The starting design is a nanobody modelled against a bacterial HIRAN domain-containing protein.

Target sequence: MSHEIIPVSPELLALIGTEGINALGLPKREIFLLDIVVAGTSFCPIVQELYPTLLPDTVLRMVRQPPNEHDENAIAIYYEEHRIGYVPQELNLVISRLMDAGKEFYARVVQVKKIHEWVRISAKLFMIE

Starting nanobody: QVQLVESGGGLVQAGGSLRLSCAASGSTFSRIIVGWYRQAPGKQRDFLAVIYPGGSTDYADSVKGRFTISRDNAKNTAYLQMNSLKVEDTAVYYCAANAFGSGDGPYWGQGTQVTVSS

In silico complex, binder last:
């Protein structure tokens, strides 16, 4: 298979050196891991006000908690500055170990439904390489 | 999997106090998050307070400073101490609970009526 060779400017070549691609600010790869339902949304005060703003694909932060009062592997989920819940406890062991080893994670909202008083937030979890 | 029974509601004069109780059974209480909500006639159920298994708490702004949530793990019971009650606090009060880290919706009690008269 033949490929057309496109000339590259000297300025662009200087940027592509050992760290040139990173100097362009290109995103790292993201790896989809699993789907979750955010745990404990009924116990986060702000969720009843916030939930209408959690549109599909909204980015959520995953924050590794220090060993704490109720789960040594706890991973909190934030929208902006507000905690909205946690990664489910039955799913957080491997993820917490990887976060402790320096791997970066985030989540994206899939769907938000209010079922009576329960705000059910489903999300996809991603690791960034 | 958790059964909840609220008690302690009643009629109280404005400025008075009441303590509500939420007795839990069916699960290990020491691993349970407990929250309180209330519902006034014609309104949606509003969050009031939460207490986590380790004892940390949080409150809705509307009740911060007047209401205190606590727990007694030996009695499998959570409490809501309500001080400086106002007529606007009149509502049915519900406790909600779930195991920490559960992706399921919470379990609810049947509610207890609090009526604050002027």
């Amino acid at each position: 298979m033949s490929h057309e060779i496109i000339p590259v400017s000297p300025e662009l070549l200087a940027l592509i050196g050992t760290e040139g691609i990173n100097a362009l600010g290109l995103p790292k790869r993201e790896i989809f891991l699993l789907d979750i339902v955010v745990a404990g949304t009924s116990f986060c005060p702000i969720v009843q006000e916030l939930y209408p703003t959690l549109l599909p694909d909204t980015v959520l932060r995953m924050v590794r908690q220090p060993p704490n009062e109720h789960d040594e592997n706890a991973i909190a989920i934030y929208y902006e500055e507000h905690r909205i819940g946690y990664v489910p406890q039955e799913l957080n062991l491997v993820i917490s170990r990887l976060m402790d080893a320096g791997k970066e994670f985030y989540a994206r909202v899939v769907q938000v439904k209010k079922i009576h008083e329960w705000v059910r937030i489903s999300a996809k979890l991603f690791m960034i390489e | 999997q958790v059964q909840l029974v609220e008690s302690g509601g009643g009629l109280v004069q404005a400025g008075g106090s009441l303590r509500l109780s939420c007795a839990a059974s069916g699960s290990t209480f020491s691993r349970i998050i407990v929250g309180w909500y209330r519902q006034a006639p014609g309104k949606q159920r509003d969050f009031l307070a939460v207490i986590y298994p380790g004892g940390s708490t949080d409150y809705a702004d509307s009740v911060k400073g007047r209401f205190t949530i606590s727990r007694d793990n030996a009695k499998n019971t959570a409490y809501l101490q309500m001080n400086s009650l106002k007529v606007e606090d009149t509502a049915v009060y519900y406790c909600a609970a779930n195991a920490f880290g559960s992706g399921d919706g919470p379990y609810w009690g049947q509610g207890t009526q609090v009526t604050v008269s002027s």

Numbering runs sequentially along each chain, with no antibody scheme. The nanobody gathers I33, F47, V50, A96, N98 and P106 around F43, an aromatic residue in a target loop. Its CDR2 meets the target's P45, H70 and R83, while CDR3 reaches Y86, Q89 and W118. From the framework, Y37 hydrogen-bonds to the backbone of target S42, and R45 and W108 rest against target E117. All structures and binding outcomes here are computed, and none is measured.

## Variant 1: P53->Y

The binder's CDR2 proline P53 lies against target H70. With tyrosine in its place, the variant ranks far lower than the start. The model finds no reliable binding pose, so the new contacts are unknown. The aromatic ring may be too large, or CDR2 may need proline's backbone constraint.

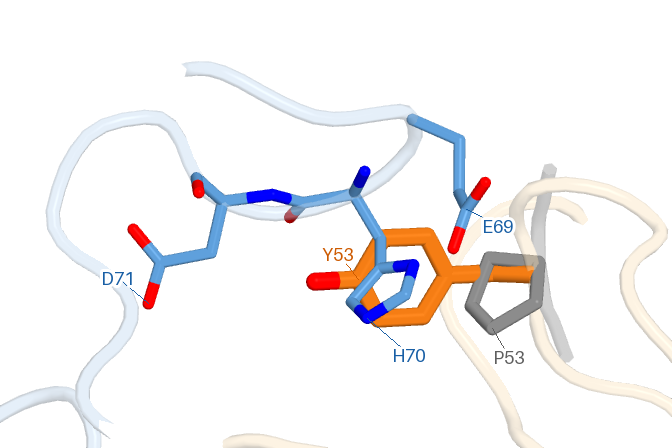
P53->Y overlaid on the earlier pose near target E69, H70 and D71, with the old side chain gray, the new one orange and target residues blue. The close-ups each come from a single predicted structure, whose polar contacts are dashed; the text counts only contacts that most of the models share.

## Variant 2: P53->K

Lysine replaces the same proline beside target H70, and the result is a large predicted loss. The pose is again uncertain. Since a flexible cation fares as poorly as an aromatic ring, proline's compactness or rigidity probably matters.

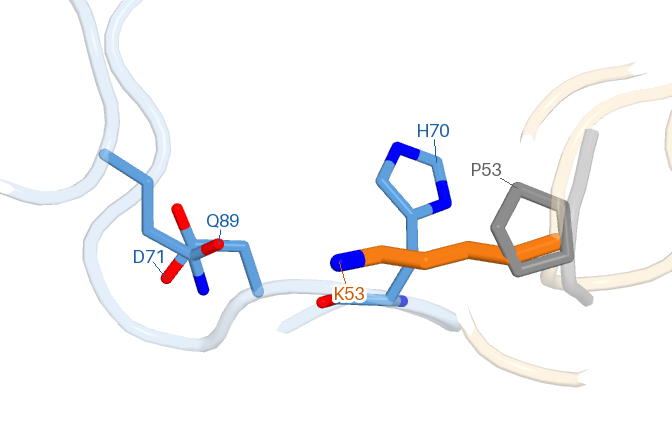
P53->K overlaid on the earlier pose near target H70, D71 and Q89.

## Variant 3: D58->N

D58 in CDR2 sits against target P45. Exchanging its carboxylate for an amide is expected to hurt. Asparagine only grazes P45, and binder F47 loses its packing on target F43. The side chains are similar in size, so charge or hydrogen-bonding pattern may help position this edge.

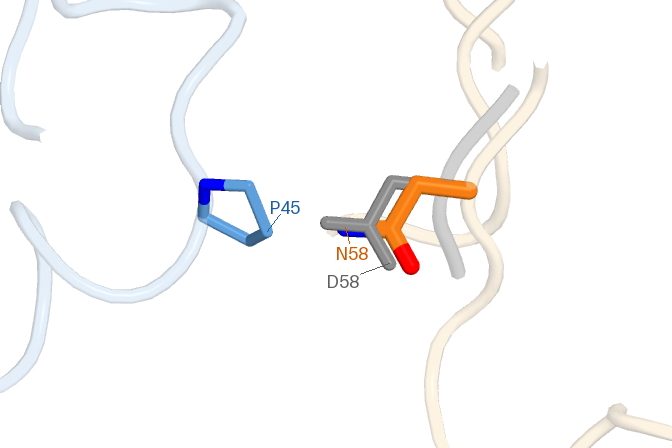
D58->N beside target P45.

## Variant 4: G105->I

G105 in CDR3 only brushes target W118. The isoleucine variant is expected to be a much weaker binder. It does pack against W118, but binder P106 loses contact with target S42. Isoleucine branches close to the backbone, which may push the loop out of position.

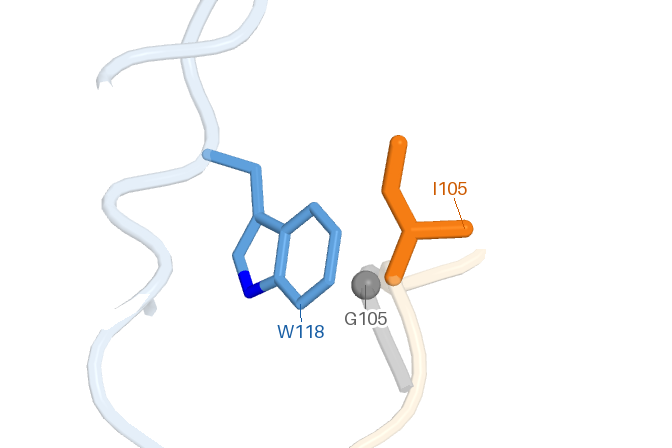
G105->I beside target W118.

## Variant 5: G105->P

The glycine at the edge of target W118 now becomes proline. This variant is superior by the score and becomes the best design so far. Proline lies against the tryptophan with no contacts lost elsewhere, suggesting that it supplies nonpolar surface in a shape the loop accepts.

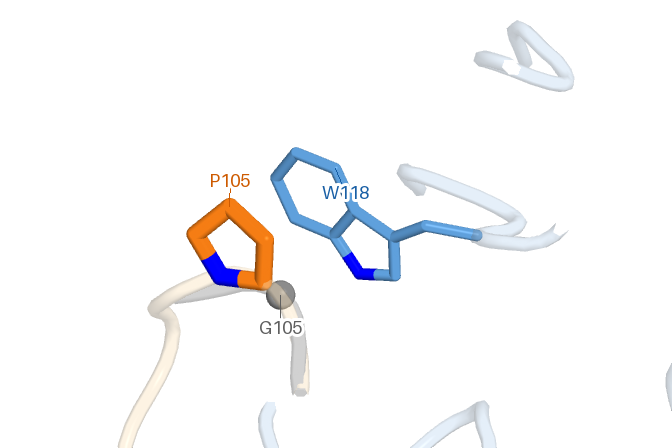
G105->P beside target W118.

## Variant 6: A97->L

In the design carrying P105, CDR3 residue A97 makes marginal contact with target F43. Leucine here ranks lower. It touches F43 no more than alanine does, so the added bulk brings no new packing, and the contacts do not explain the decline.

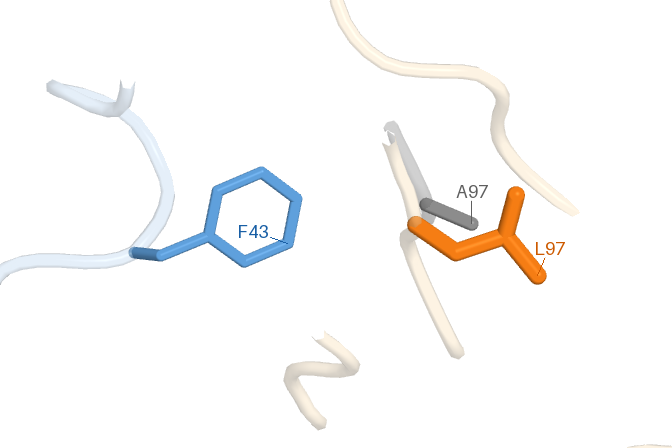
A97->L near target F43.

## Variant 7: V50->M

V50 in CDR2 presses on target F43. Lengthening it to methionine gives a large predicted loss. Methionine still meets F43 and binder Y52 gains contact with target H70, but binder A96 loses F43. The longer chain probably shifts the phenyl ring within a snug pocket.

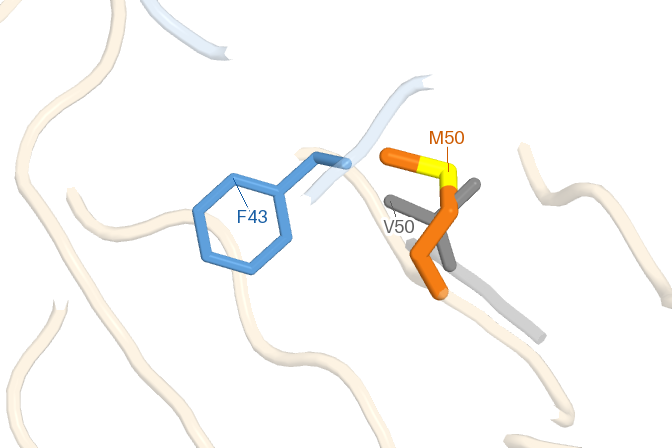
V50->M beside target F43.

## Variant 8: N98->D

N98 in CDR3 also lines the pocket for target F43. Its aspartate variant is far inferior by the score, and no dependable pose emerges. A likely reason is the cost of burying a negative charge beside a phenyl ring, although the lost amide may also support the loop.

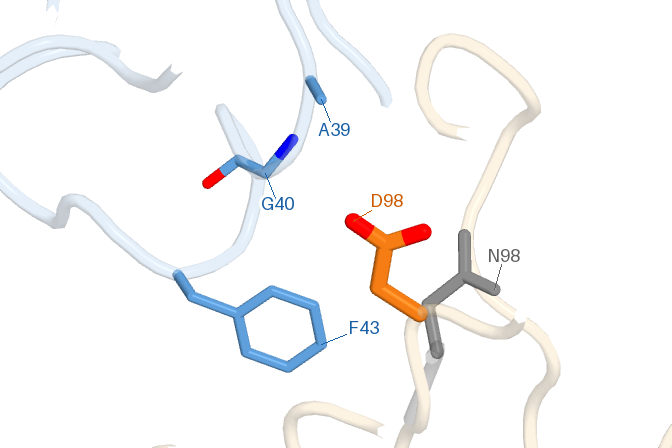
N98->D near target A39, G40 and F43.

## Variant 9: R31->D

R31 in CDR1 just reaches target Q89. Reversing its charge leaves the ranking about the same, and the mutation is not kept. Aspartate makes no lasting contact with the target, which suggests that this peripheral position contributes little.

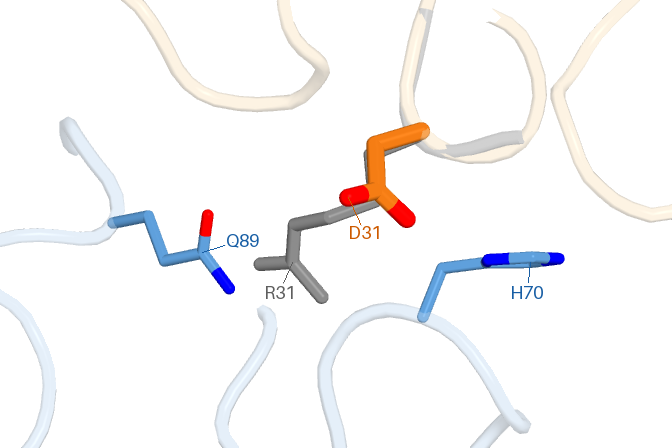
R31->D near target H70 and Q89.

## Variant 10: I33->V

I33 in CDR1 packs against target F43, and valine shortens it by one carbon. The variant is expected to be a stronger binder, so V33 joins P105 in the best design so far. The F43 contact persists. A smaller side chain may let the ring settle more comfortably, though the contacts show no difference.

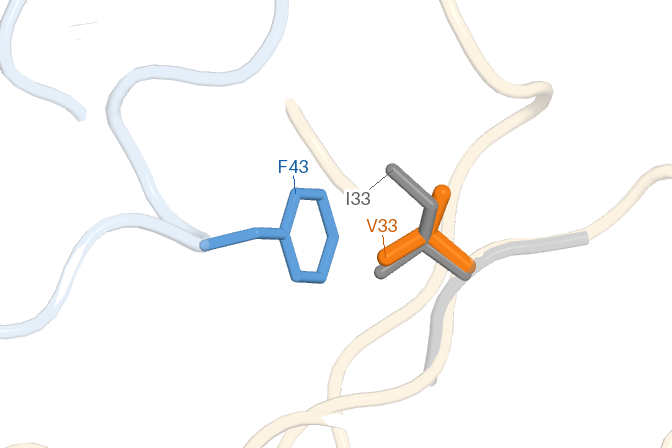
I33->V beside target F43.

## Variant 11: G35->L

G35 in CDR1 scarcely touches target F43. Installing leucine is expected to hurt greatly. Leucine reaches the ring, but binder F47, V50 and A96 all lose their packing on it. Glycine apparently leaves the space that F43 needs to enter the pocket.

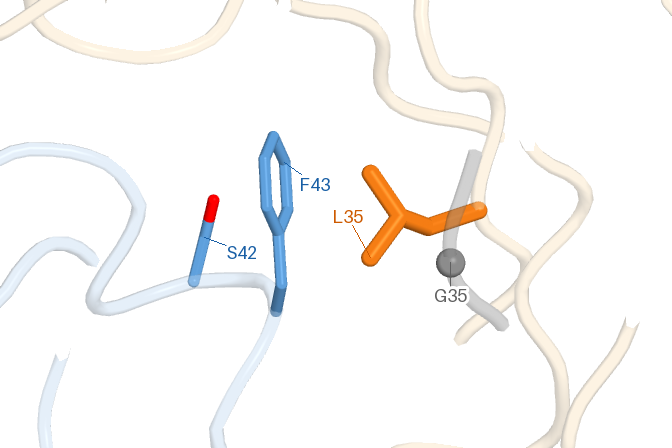
G35->L near target S42 and F43.

## Variant 12: S102->A

S102 in CDR3 skims target A39 and G40. Alanine scores about equally, and serine stays. The same light contacts remain, so the hydroxyl seems to add little.

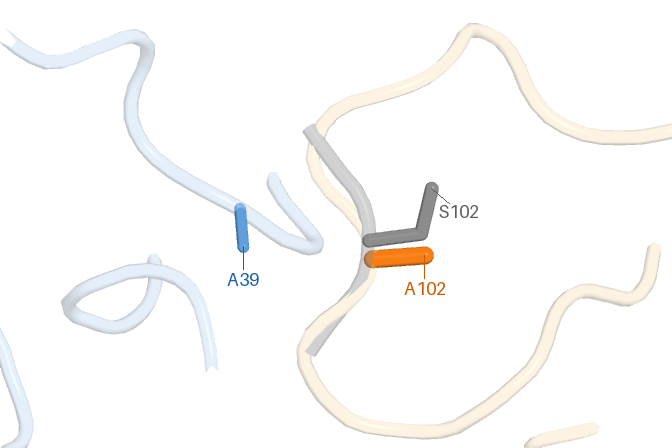
S102->A near target A39.

## Variant 13: P106->A

P106 in CDR3 nestles against target S42, F43 and W118. Trimmed to alanine, the design ranks far lower and has no trustworthy pose. The proline ring probably both bridges the target's aromatic side chains and holds CDR3 in shape.

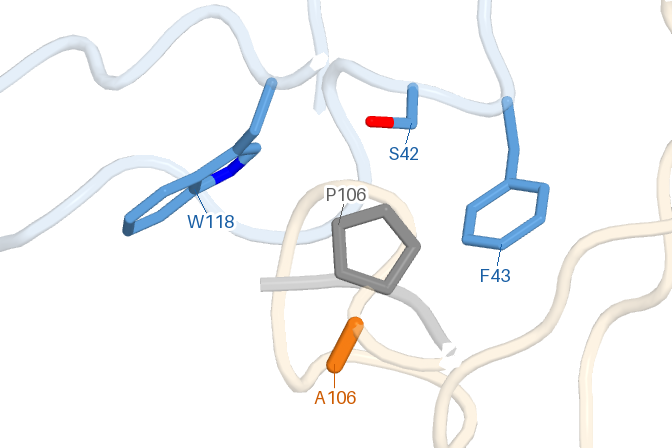
P106->A overlaid on the earlier pose near target S42, F43 and W118.

## Variant 14: P105->I

The binder's P105 rests on target W118. Replacing it with isoleucine brings a predicted loss, even though W118 remains in contact and binder Q44 gains a hydrogen bond to target K114. Isoleucine now trails both glycine and proline, consistent with its branched shape fitting poorly.

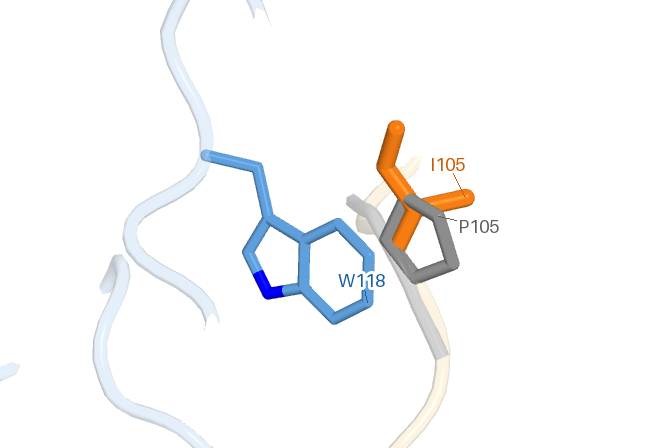
P105->I beside target W118.

## Variant 15: P105->K

Lysine takes the place of the same proline on target W118. The predicted binding is essentially unchanged, and proline is retained. Lysine also packs on the tryptophan, plausibly through its unbranched hydrocarbon stem. Proline's rigidity therefore seems dispensable here if another side chain can lie comfortably along the ring.

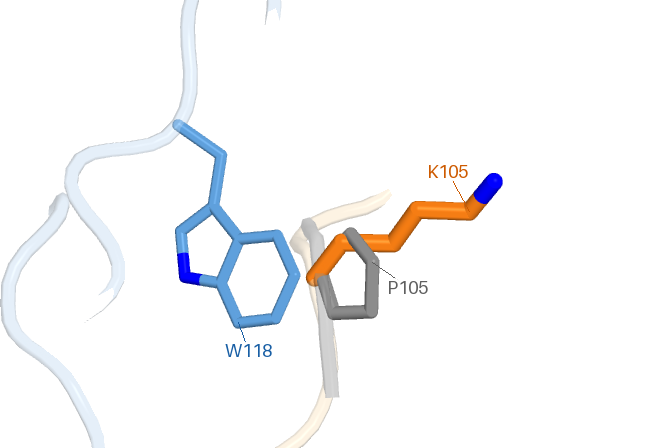
P105->K beside target W118.

## Variant 16: G103->P

G103 in CDR3 has only glancing contact with target V37, A39 and W118. Proline is expected to help, and this variant becomes the best design so far, retaining V33 and P105. The new ring packs against target V37 and P88. It probably covers this nonpolar patch while also steadying a flexible stretch of loop.

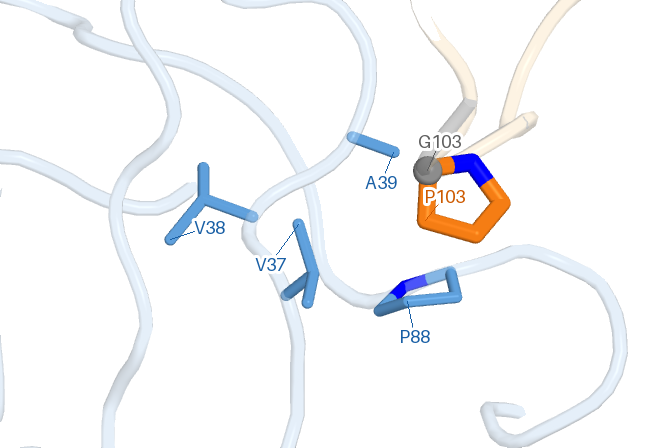
G103->P near target V37, V38, A39 and P88.

## Variant 17: Y52->H

Y52 in CDR2 hydrogen-bonds to target R83 and to the backbone of target F43. The histidine variant ranks about level and is not carried forward. It gives up those bonds and leans on target H70. The new packing may compensate, or the bonds may be worth little where water can replace them.

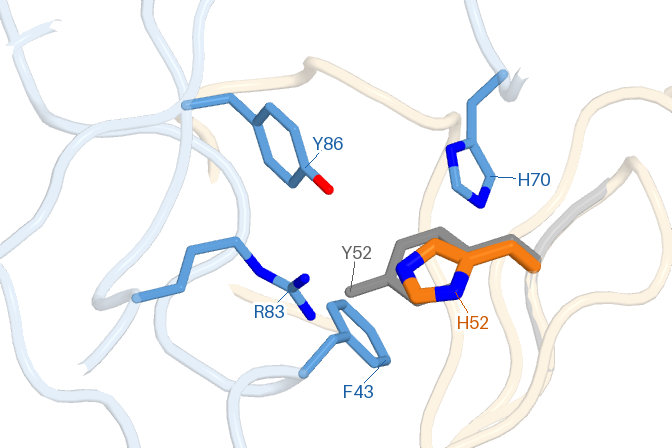
Y52->H near target F43, H70, R83 and Y86.

## Variant 18: G54->M

G54 in CDR2 lightly touches target E69 and H70. Methionine produces no clear predicted gain or loss, so glycine remains. The new side chain reaches target N68, while binder F100 loses contact with target A74, and these changes may offset each other.

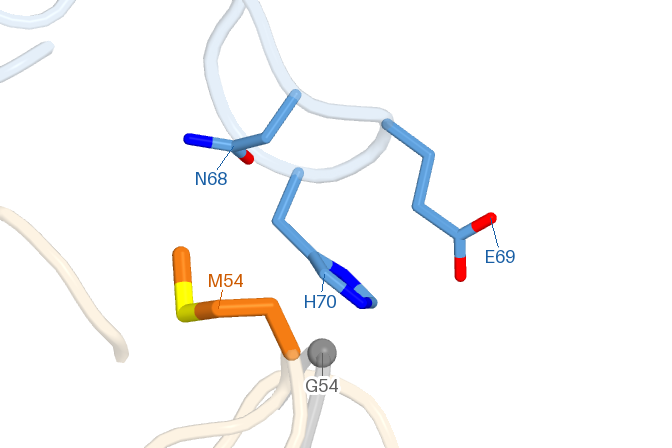
G54->M near target N68, E69 and H70.

## What the predictions favor

The best design overall combines I33->V, G103->P and G105->P. It ranks far higher than the start, and its interface is predicted with confidence.

Final nanobody: QVQLVESGGGLVQAGGSLRLSCAASGSTFSRIVVGWYRQAPGKQRDFLAVIYPGGSTDYADSVKGRFTISRDNAKNTAYLQMNSLKVEDTAVYYCAANAFGSPDPPYWGQGTQVTVSS

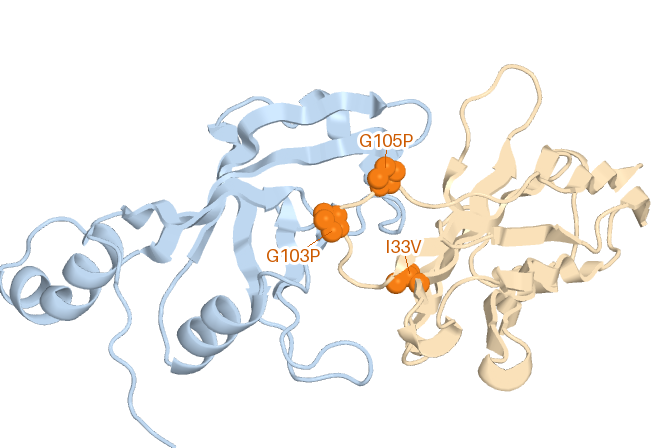
The whole final complex, with the target pale blue, the binder pale orange and side chains that differ from the start as orange spheres.

Above all, the predictions favor a close-fitting, uncharged pocket for target F43, lined by binder V33, F47, V50, A96, N98 and P106, with G35 leaving room. Larger side chains at 35, 50 or nearby 97 are disfavored, as is an acid at 98.

In CDR3, they favor proline at 103 against target V37 and P88, proline or lysine at 105 against W118, and proline at 106 between F43 and W118. Isoleucine at 105 and alanine at 106 are best avoided. In CDR2, proline at 53 suits target H70 better than tyrosine or lysine, and aspartate at 58 is preferred to asparagine beside P45. Positions 31, 52, 54 and 102 tolerate the substitutions tried.

Binder Y37, R45, F100, G101 and W108 also contact the target but are untested. Throughout, the predictions favor side chains that add packing without displacing their neighbors, especially around F43.